# Reading side-chain changes in a minibinder against a DUF1330 protein

The starting design is a 90-residue minibinder modelled against a bacterial DUF1330 domain-containing protein, which it meets with helix 1, helix 4 and its C-terminal loop.

Target sequence: MGRMTGSEVRMPGALFMSQETHRYEILIGMRVDDEDGYKRYRAGMTPILESMGGSFRYDMRVSELLKGEATDPFNRLFLMSFPDQATSERFFSDPGYQAVKRAHFVDSVRSYTEIARI

Starting design: NLLSNTDLYYAFQNKMNAVMSKYRDKYEKASSPEEKERLIKEASDRMEALYEEFGPLVDEETREKMRKMLLDLLEAAKEGDFKAANLYFP

Co-folded model of the target and the binder:
């Protein structure tokens, strides 16, 4: 239930501390060179991600990076969402995920930047 | 508080990846074996400097993760494999 409040509709900072409903999210900008390879990466890793309660809450193609620090201008921007930090660590260390990354990510992506964790 | 061990690890990772990507582009354009060897040494020196900068700021567990990444990327760079940094994408 969305408890917005220690009162009617709001949940001030102190009241937010009494219930842990926050997900652990990672914002990543990326330059993809091989779209077909990247699609294979997404196809292989997404079931593993979802099996652990993770998702792509936002997933966007970027037409132009107008401002920002990047090794190469982004053409992809996405927000990965996990139930908590421990789950994210388990996902990224998962042998199945690691195999998919080696097979399809390494050669498909020119560069990436972790922009923020939310 | 200061940046967390996790925040520092990802800052380190971003910087290591930037070095590998920058030197990948230079390595691909290099016209001689001597230039390629120089580029490998430069990239390695920069990555070692990043470890020296970030390592003292984190706990032992996080430092070991940074060190493993460093050693793996140093070995990859010696083989001319600058795409290996993508293996450390979270």
């Amino acid at each position: 239930m969305g408890r917005m409040t220690g009162s009617e509709v709001r949940m001030p900072g102190a009241l937010f501390m009494s219930q842990e409903t926050h997900r652990y999210e990672i914002l990543i900008g990326m330059r993809v060179d091989d779209e077909d390879g990247y699609k294979r990466y997404r196809a292989g890793m997404t079931p593993i991600l979802e099996s652990m309660g993770g998702s792509f809450r936002y997933d966007m193609r970027v037409s132009e990076l107008l401002k920002g620090e990047a090794t190469d201008p982004f053409n992809r921007l996405f927000l990965m969402s996990f139930p908590d930090q421990a789950t994210s660590e388990r996902f990224f260390s998962d042998p199945g995920y690691q195999a998919v990354k080696r097979a399809h990510f390494v050669d498909s992506v020119r560069s990436y930047t972790e922009i923020a964790r939310i | 508080n200061l940046l967390s061990n996790t925040d520092l690890y990802y800052a380190f990772q971003n910087k290591m990846n930037a070095v590998m990507s920058k030197y990948r582009d230079k390595y691909e354009k290099a016209s001689s074996p001597e230039e390629k060897e120089r580029l490998i040494k430069e990239a390695s020196d920069r990555m070692e400097a990043l470890y020296e900068e970030f390592g003292p700021l984190v706990d032992e567990e996080t430092r070991e993760k940074m060190r493993k990444m460093l050693l793996d990327l140093l070995e990859a760079a010696k083989e001319g494999d600058f795409k290996a940094a993508n293996l450390y994408f979270p």

Helix 1 runs along a target strand. Binder Tyr10, Asn14 and Asn17 lie against the stretch holding target Arg117, Glu114 and Tyr112, while binder Ser21 and Arg24 hydrogen-bond to the backbone of target Arg110. On helix 4, Asn86 and Leu87 meet the target segment from Lys101 to Val109. In the loop, binder Phe89 settles among target Ile28, Met30, Phe78, Lys101, Phe105 and Tyr112.

Nothing here is measured in a laboratory: the structures are predicted, and each effect is judged by the predicting model's score for the interface. Each variant changes the binder and is compared with the running best, initially the starting design.

## 1. Leu87Glu

What happens when Leu87Glu puts a negative charge on helix 4?

Result: The change is predicted to be neutral, and the starting design stays. Leucine rests against target Arg102 and Val106, with its backbone hydrogen-bonded to target Lys101. The variant cannot be placed reliably, so glutamate's contacts are unknown.

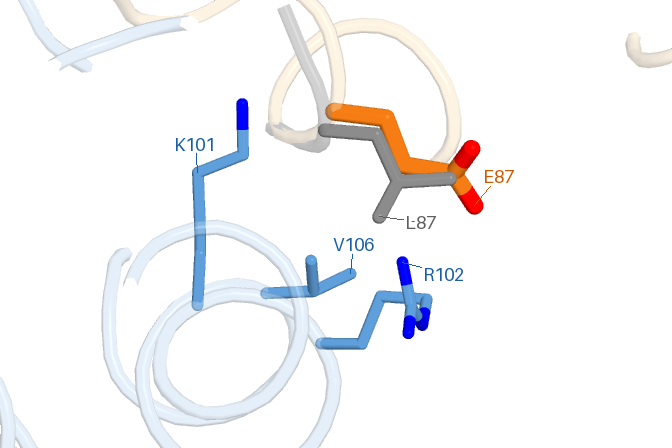
Leu87Glu near target Lys101, Arg102 and Val106, with the old side chain gray, the new one orange and target residues blue. Each close-up shows one of several predicted models, with close polar atoms joined by dashes; the text follows the consensus of the predictions, so the two can differ.

## 2. Lys83Leu

How does Lys83Leu, trading a charge for a hydrophobic side chain on helix 4, fare?

Result: The variant is about level by the score and is not kept. Lysine only grazes target Val106 and Asp107, and leucine merely brushes those and Val109, probably burying too little surface to matter.

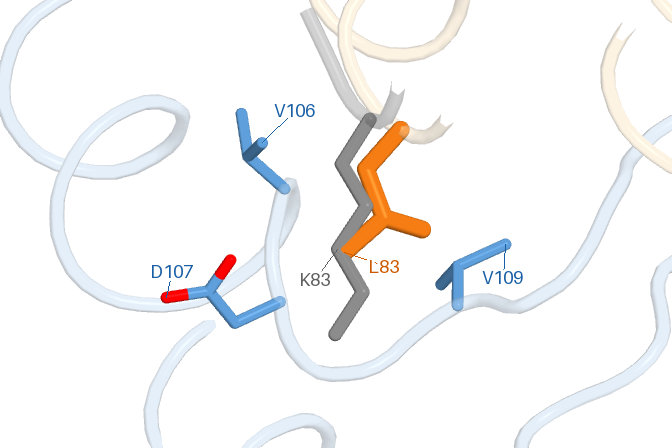
Lys83Leu beside target Val106, Asp107 and Val109.

## 3. Gln13Arg/Phe89Asn

What follows from Gln13Arg/Phe89Asn, which adds a charge to helix 1 and removes the loop's aromatic ring?

Result: The pair is predicted to be neutral and is set aside. Binder Gln13 scarcely reaches target Tyr112 and Glu114, whereas Phe89 occupies a hydrophobic pocket. The variant has no dependable modelled position, so contacts cannot explain why the ring's loss goes unpenalized.

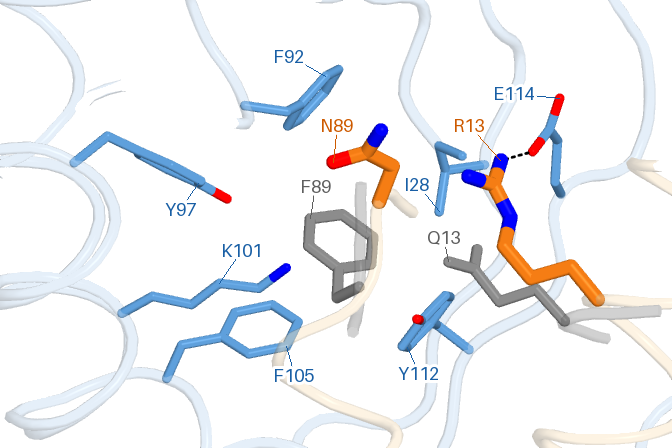
Gln13Arg/Phe89Asn with target residues including Ile28, Phe105, Tyr112 and Glu114.

## 4. Phe89Asp

How does the loop respond to Phe89Asp alone?

Result: This is a comparable predicted binder, and the running best stands. Aspartate gives up the ring's pocket contacts and only skims target Phe92. Binder Leu87 leaves target Arg102, while binder Lys83 gains contact with target Val106. These shifts do not readily account for the even outcome.

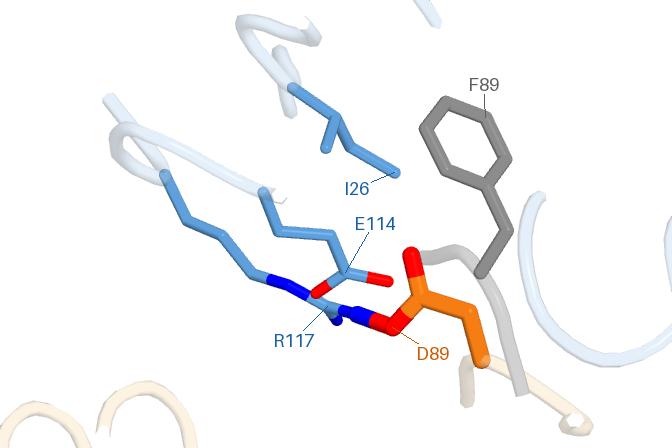
Phe89Asp, with the old binder laid onto the new pose, and target Ile26, Glu114 and Arg117.

## 5. Thr6Gln

What does Thr6Gln, a longer polar side chain early in helix 1, do?

Result: Its predicted effect is neutral, so Thr6 stays. A hydrogen bond to target Gln85 gives way to one with target Tyr24, plausibly an even exchange.

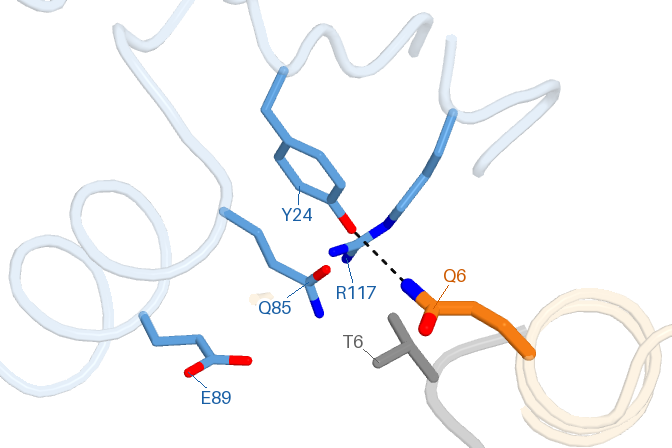
Thr6Gln among target Tyr24, Gln85, Glu89 and Arg117.

## 6. Asn17His

What comes of Asn17His, which replaces an amide with a ring midway along helix 1?

Result: The variant is far superior by the score and becomes the running best. Asparagine simply lies against target Tyr112. Histidine contacts both Ser111 and Tyr112 and hydrogen-bonds to the latter's backbone. Its flat, polar ring probably suits the strand by covering surface while satisfying a backbone group. The gain comes despite a lost hydrogen bond between binder Pro90 and target Tyr97.

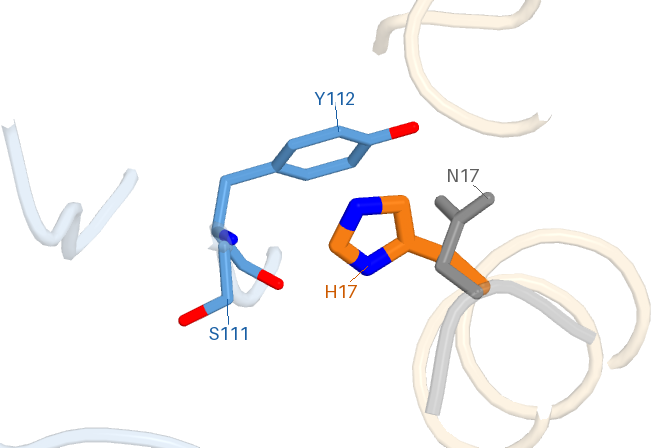
Asn17His beside target Ser111 and Tyr112.

## 7. Asn86Leu/Phe89Ala

With His17 in place, how does Asn86Leu/Phe89Ala, in helix 4 and the loop, compare?

Result: The score is essentially unchanged, and neither change is carried forward. Leucine loses asparagine's hydrogen bonds to the target backbone but spreads across target Phe105, Val106, Val109 and Tyr112. Alanine no longer reaches target Ile28, Met30 or Phe78, though binder Pro90 moves against target Ile26 and Ile28. The new hydrophobic contacts may together offset the missing ring.

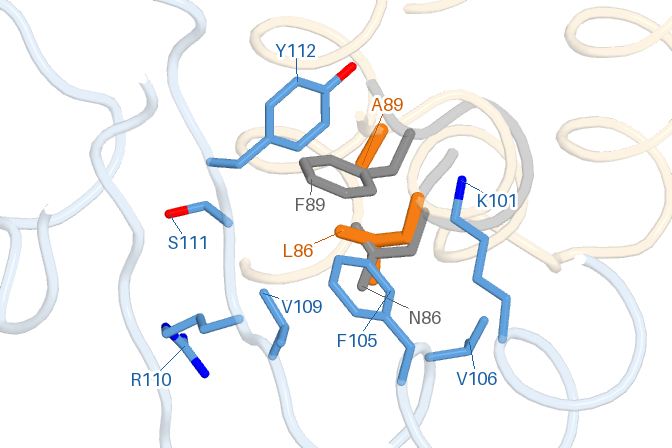
Asn86Leu/Phe89Ala with target residues including Phe105, Val106, Val109 and Tyr112.

## 8. Asp25Glu/Phe89Gln

What happens when Asp25Glu/Phe89Gln lengthens an acid on helix 1 and makes the loop more polar?

Result: This is a much poorer predicted binder and is dropped. In the running best, Asp25 forms a salt bridge with target Arg110 near target Asp72, and Phe89 sits in the pocket. Glutamine may suit that hydrophobic site badly, but the variant's placement is uncertain and the changes cannot be separated.

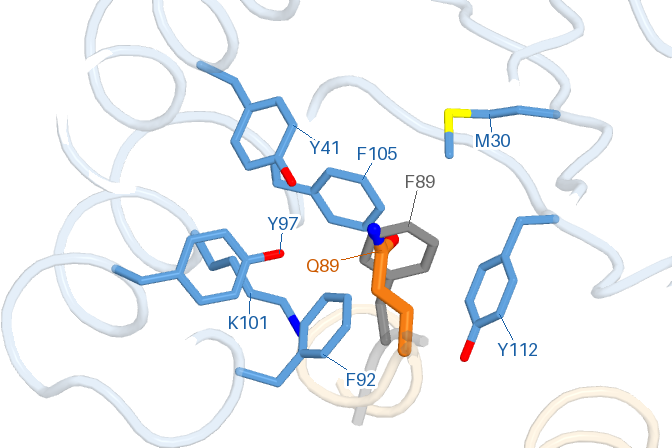
Phe89Gln with target residues including Met30, Phe92, Phe105 and Tyr112.

## 9. Phe89Trp

How does the pocket take the larger aromatic side chain of Phe89Trp?

Result: The change is predicted to be strongly deleterious, so Phe89 remains. Tryptophan keeps the backbone hydrogen bonds to target Lys101 and Tyr112 and still meets Ile28, Phe105 and Tyr112, but loses Met30 and Phe78. The bulkier ring apparently cannot seat as deeply.

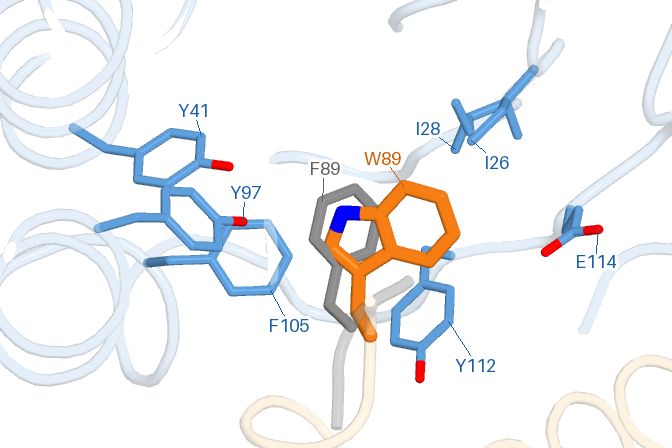
Phe89Trp with target residues including Ile28, Phe105 and Tyr112.

## 10. Tyr10Phe/Arg24Lys

What is the effect of Tyr10Phe/Arg24Lys, two conservative changes on helix 1?

Result: The variant is inferior by the score and is not kept. Phe10 retains contact with target Arg117 and adds Glu114. Lys24, however, has no stable partner, whereas arginine lies against target Arg110 and hydrogen-bonds to its backbone. Binder Asp25 also loses its salt bridge to Arg110. Those losses are the likelier cause, although neither change is tested alone.

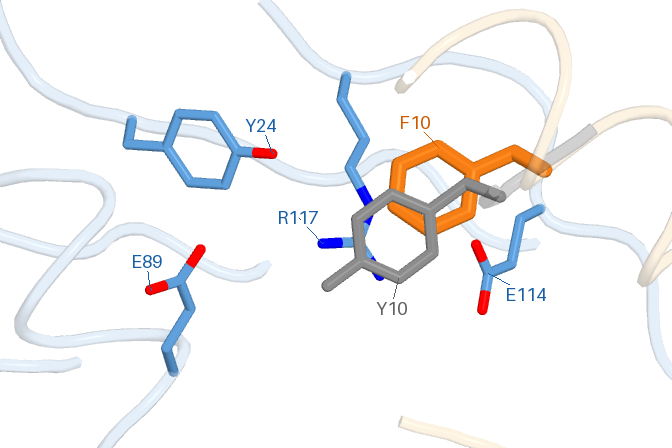
Tyr10Phe among target Tyr24, Glu89, Glu114 and Arg117.

## 11. Ser21Ala/Leu87Met

How does Ser21Ala/Leu87Met, removing a hydroxyl from helix 1 and lengthening a side chain on helix 4, fare?

Result: The pair gives a better predicted binder, which becomes the running best. Ser21 rests on target Thr71, which alanine only brushes. Methionine keeps leucine's contacts with target Arg102 and Val106 and also lies along Lys101, while binder Phe89 gains target Phe92. Methionine's flexibility and alanine's preference for helices could each contribute, so the credit belongs to the pair.

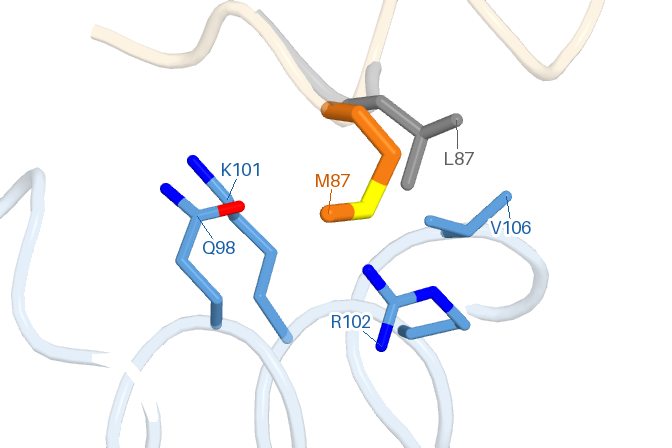
Leu87Met beside target Gln98, Lys101, Arg102 and Val106.

## 12. Phe89Ile

What happens when Phe89Ile offers the pocket a branched aliphatic side chain?

Result: By the score the variant is far inferior, and it is discarded. Isoleucine still meets target Tyr112 but loses Ile28, Met30, Phe78, Phe92 and Phe105. Binder Pro90 moves onto target Ile28, as in variant 7, but here there is no Leu86 to add contact, which may explain the difference.

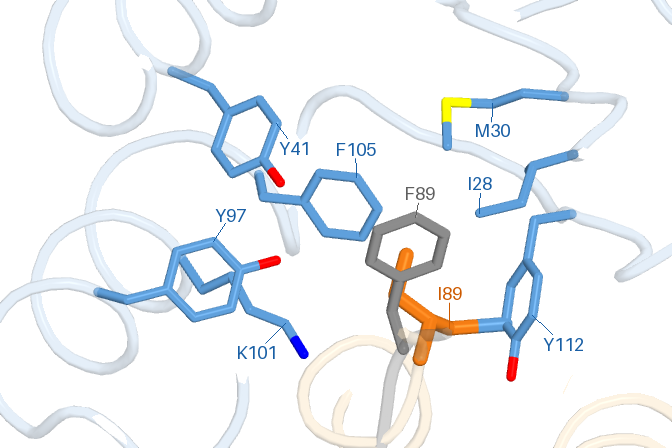
Phe89Ile with target residues including Ile28, Met30, Phe105 and Tyr112.

## 13. Asp25Ser

What does Asp25Ser, taking a negative charge off helix 1, do?

Result: The change is predicted to be beneficial and joins the running best. Aspartate pairs with target Arg110 but sits near the like charge of target Asp72. Serine hydrogen-bonds to Arg110, binder Glu28 takes over the salt bridge, and binder Lys83 settles against target Val106. The design seems to shed a repulsion while keeping the attraction.

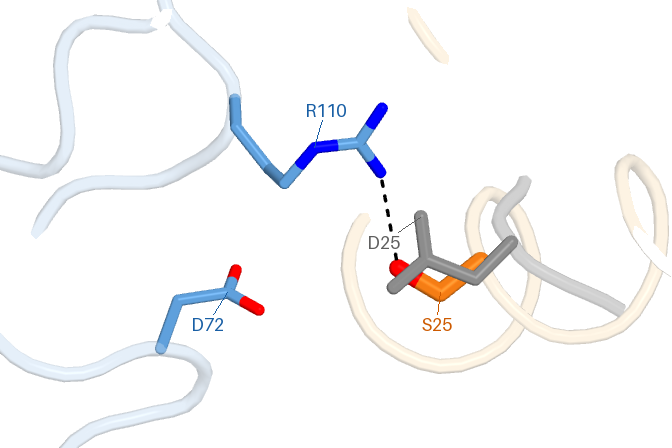
Asp25Ser with target Asp72 and Arg110.

## 14. Tyr88Asp

How does Tyr88Asp, swapping a ring for a small acid at the end of helix 4, compare?

Result: It makes a much poorer predicted binder, so Tyr88 stays. Both residues only graze target Lys101 and Tyr112, so direct contacts do not explain the drop. Elsewhere, binder His17 and Arg24 lose their hydrogen bonds to the backbone of target Tyr112 and Val109, respectively. Tyrosine may therefore support the binder's own shape.

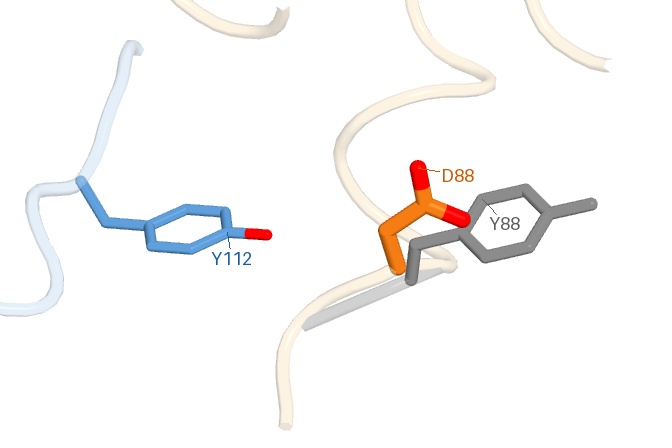
Tyr88Asp near target Tyr112.

## 15. Ala85Met

What follows when Ala85Met adds bulk to helix 4?

Result: The change is predicted to be deleterious and is not adopted. Either residue hydrogen-bonds to target Tyr112 through its backbone, and methionine adds no target contact of its own, although binder His17 gains one with target Ser111. The contacts leave the decline unexplained.

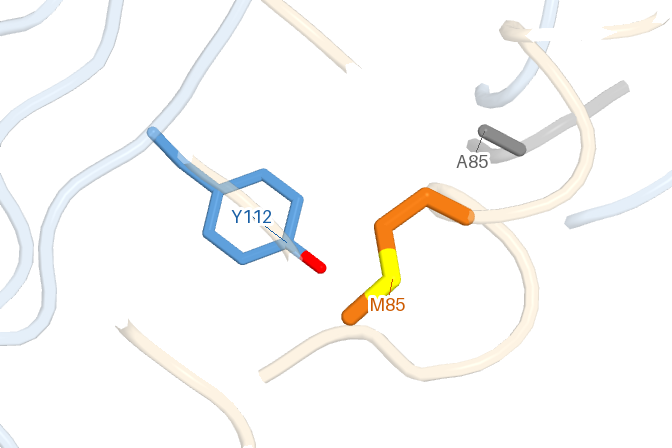
Ala85Met near target Tyr112.

## 16. Asn86Glu

How does Asn86Glu, replacing an amide on helix 4 with a longer acid, fare?

Result: The variant is markedly inferior by the score, and Asn86 stays. Asparagine hydrogen-bonds to the backbone of target Val106 and Val109. Glutamate loses those bonds and the contact with target Phe105, and binder Ala21 leaves target Thr71. New bonds, including backbone ones to target Lys101, do not compensate. A carboxylate probably fits poorly because it offers neither asparagine's hydrogen-bond donor nor the hydrophobic surface of leucine in variant 7.

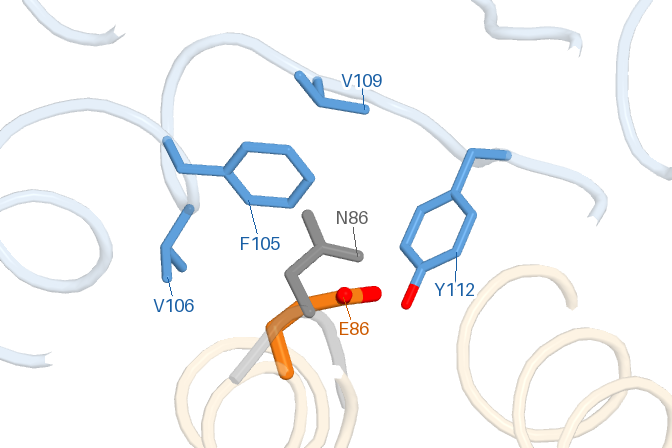
Asn86Glu among target Phe105, Val106, Val109 and Tyr112.

## 17. Ser25Val/Phe89Tyr

What comes of Ser25Val/Phe89Tyr, which removes a hydroxyl from helix 1 and adds one to the loop's ring?

Result: Together the changes are predicted to be strongly deleterious, and both are dropped. Valine cannot make serine's hydrogen bond to target Arg110, and binder Glu28 loses its salt bridge there too. Tyrosine keeps much of the pocket but loses target Phe78 and Phe92, perhaps because its hydroxyl is awkward to bury. Either change, or both, could be responsible.

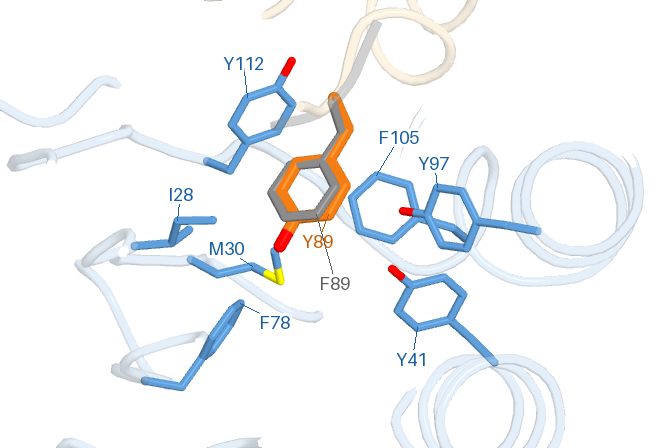
Phe89Tyr with target residues including Ile28, Met30, Phe78 and Tyr112.

## 18. His17Asn/Met87Glu

What happens when His17Asn/Met87Glu restores the amide on helix 1 and puts an acid on helix 4?

Result: The variant is a far poorer predicted binder, and the running best stands. Asn17 still meets target Tyr112 but loses the hydrogen bond to its backbone. Glu87 retains only a backbone bond to target Lys101, and binder Phe89 slips from target Phe78 and Phe92. Variant 6 suggests that losing histidine matters, but glutamate's share is uncertain, since it is neutral in variant 1.

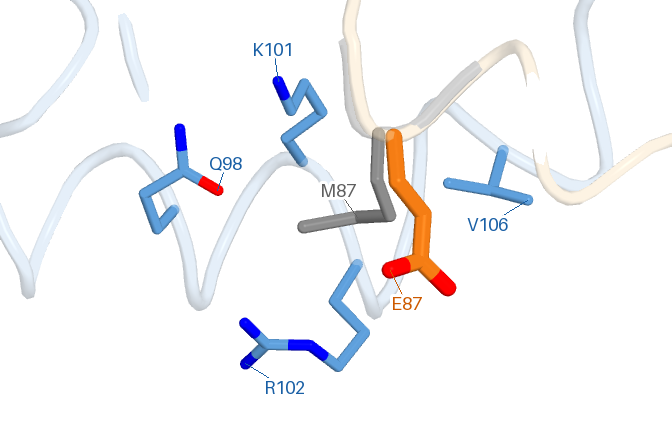
Met87Glu beside target Gln98, Lys101, Arg102 and Val106.

## The overall best design

Variant 13, carrying Asn17His/Ser21Ala/Asp25Ser/Leu87Met, is the overall best. It is far superior to the start by the score, and its interface is predicted with confidence.

Final design: NLLSNTDLYYAFQNKMHAVMAKYRSKYEKASSPEEKERLIKEASDRMEALYEEFGPLVDEETREKMRKMLLDLLEAAKEGDFKAANMYFP

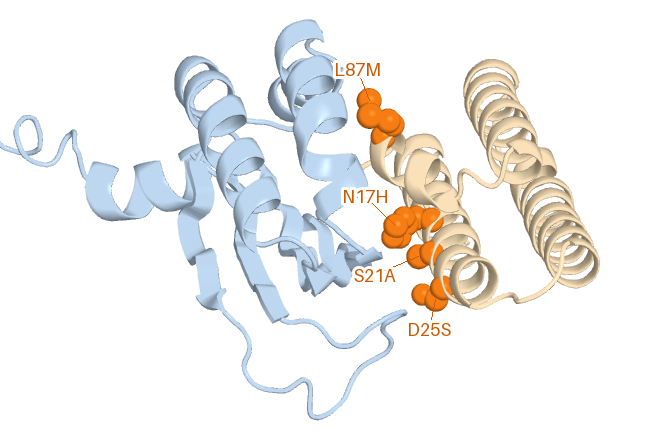
The whole final complex, with the target pale blue, the binder pale orange and side chains that differ from the start as orange spheres.

## What this target wants from a binder

Along helix 1, the predictions favor side chains that hydrogen-bond to the target strand's backbone: binder Asn14 to Glu114, Arg24 to Val109 and, most clearly, His17 to Tyr112. At binder position 25 they prefer a small, neutral, polar residue to an acid near target Asp72, leaving binder Glu28 to pair with target Arg110.

At binder position 89 they favor phenylalanine for the pocket lined by target Ile28, Met30, Phe78, Phe92, Phe105 and Tyr112. Replacements register as neutral in the starting design, but once His17 is present, only alanine paired with Leu86 holds level among those tried. On helix 4, they favor an amide at 86 to bond with the target backbone, and flexible, hydrophobic Met87, whose benefit is seen only together with Ala21.

The predictions argue against tryptophan or isoleucine at binder position 89, acids at 86 and 88, and methionine's bulk at 85. Positions 85 and 88 suggest that even side chains with little target contact can matter to predicted binding.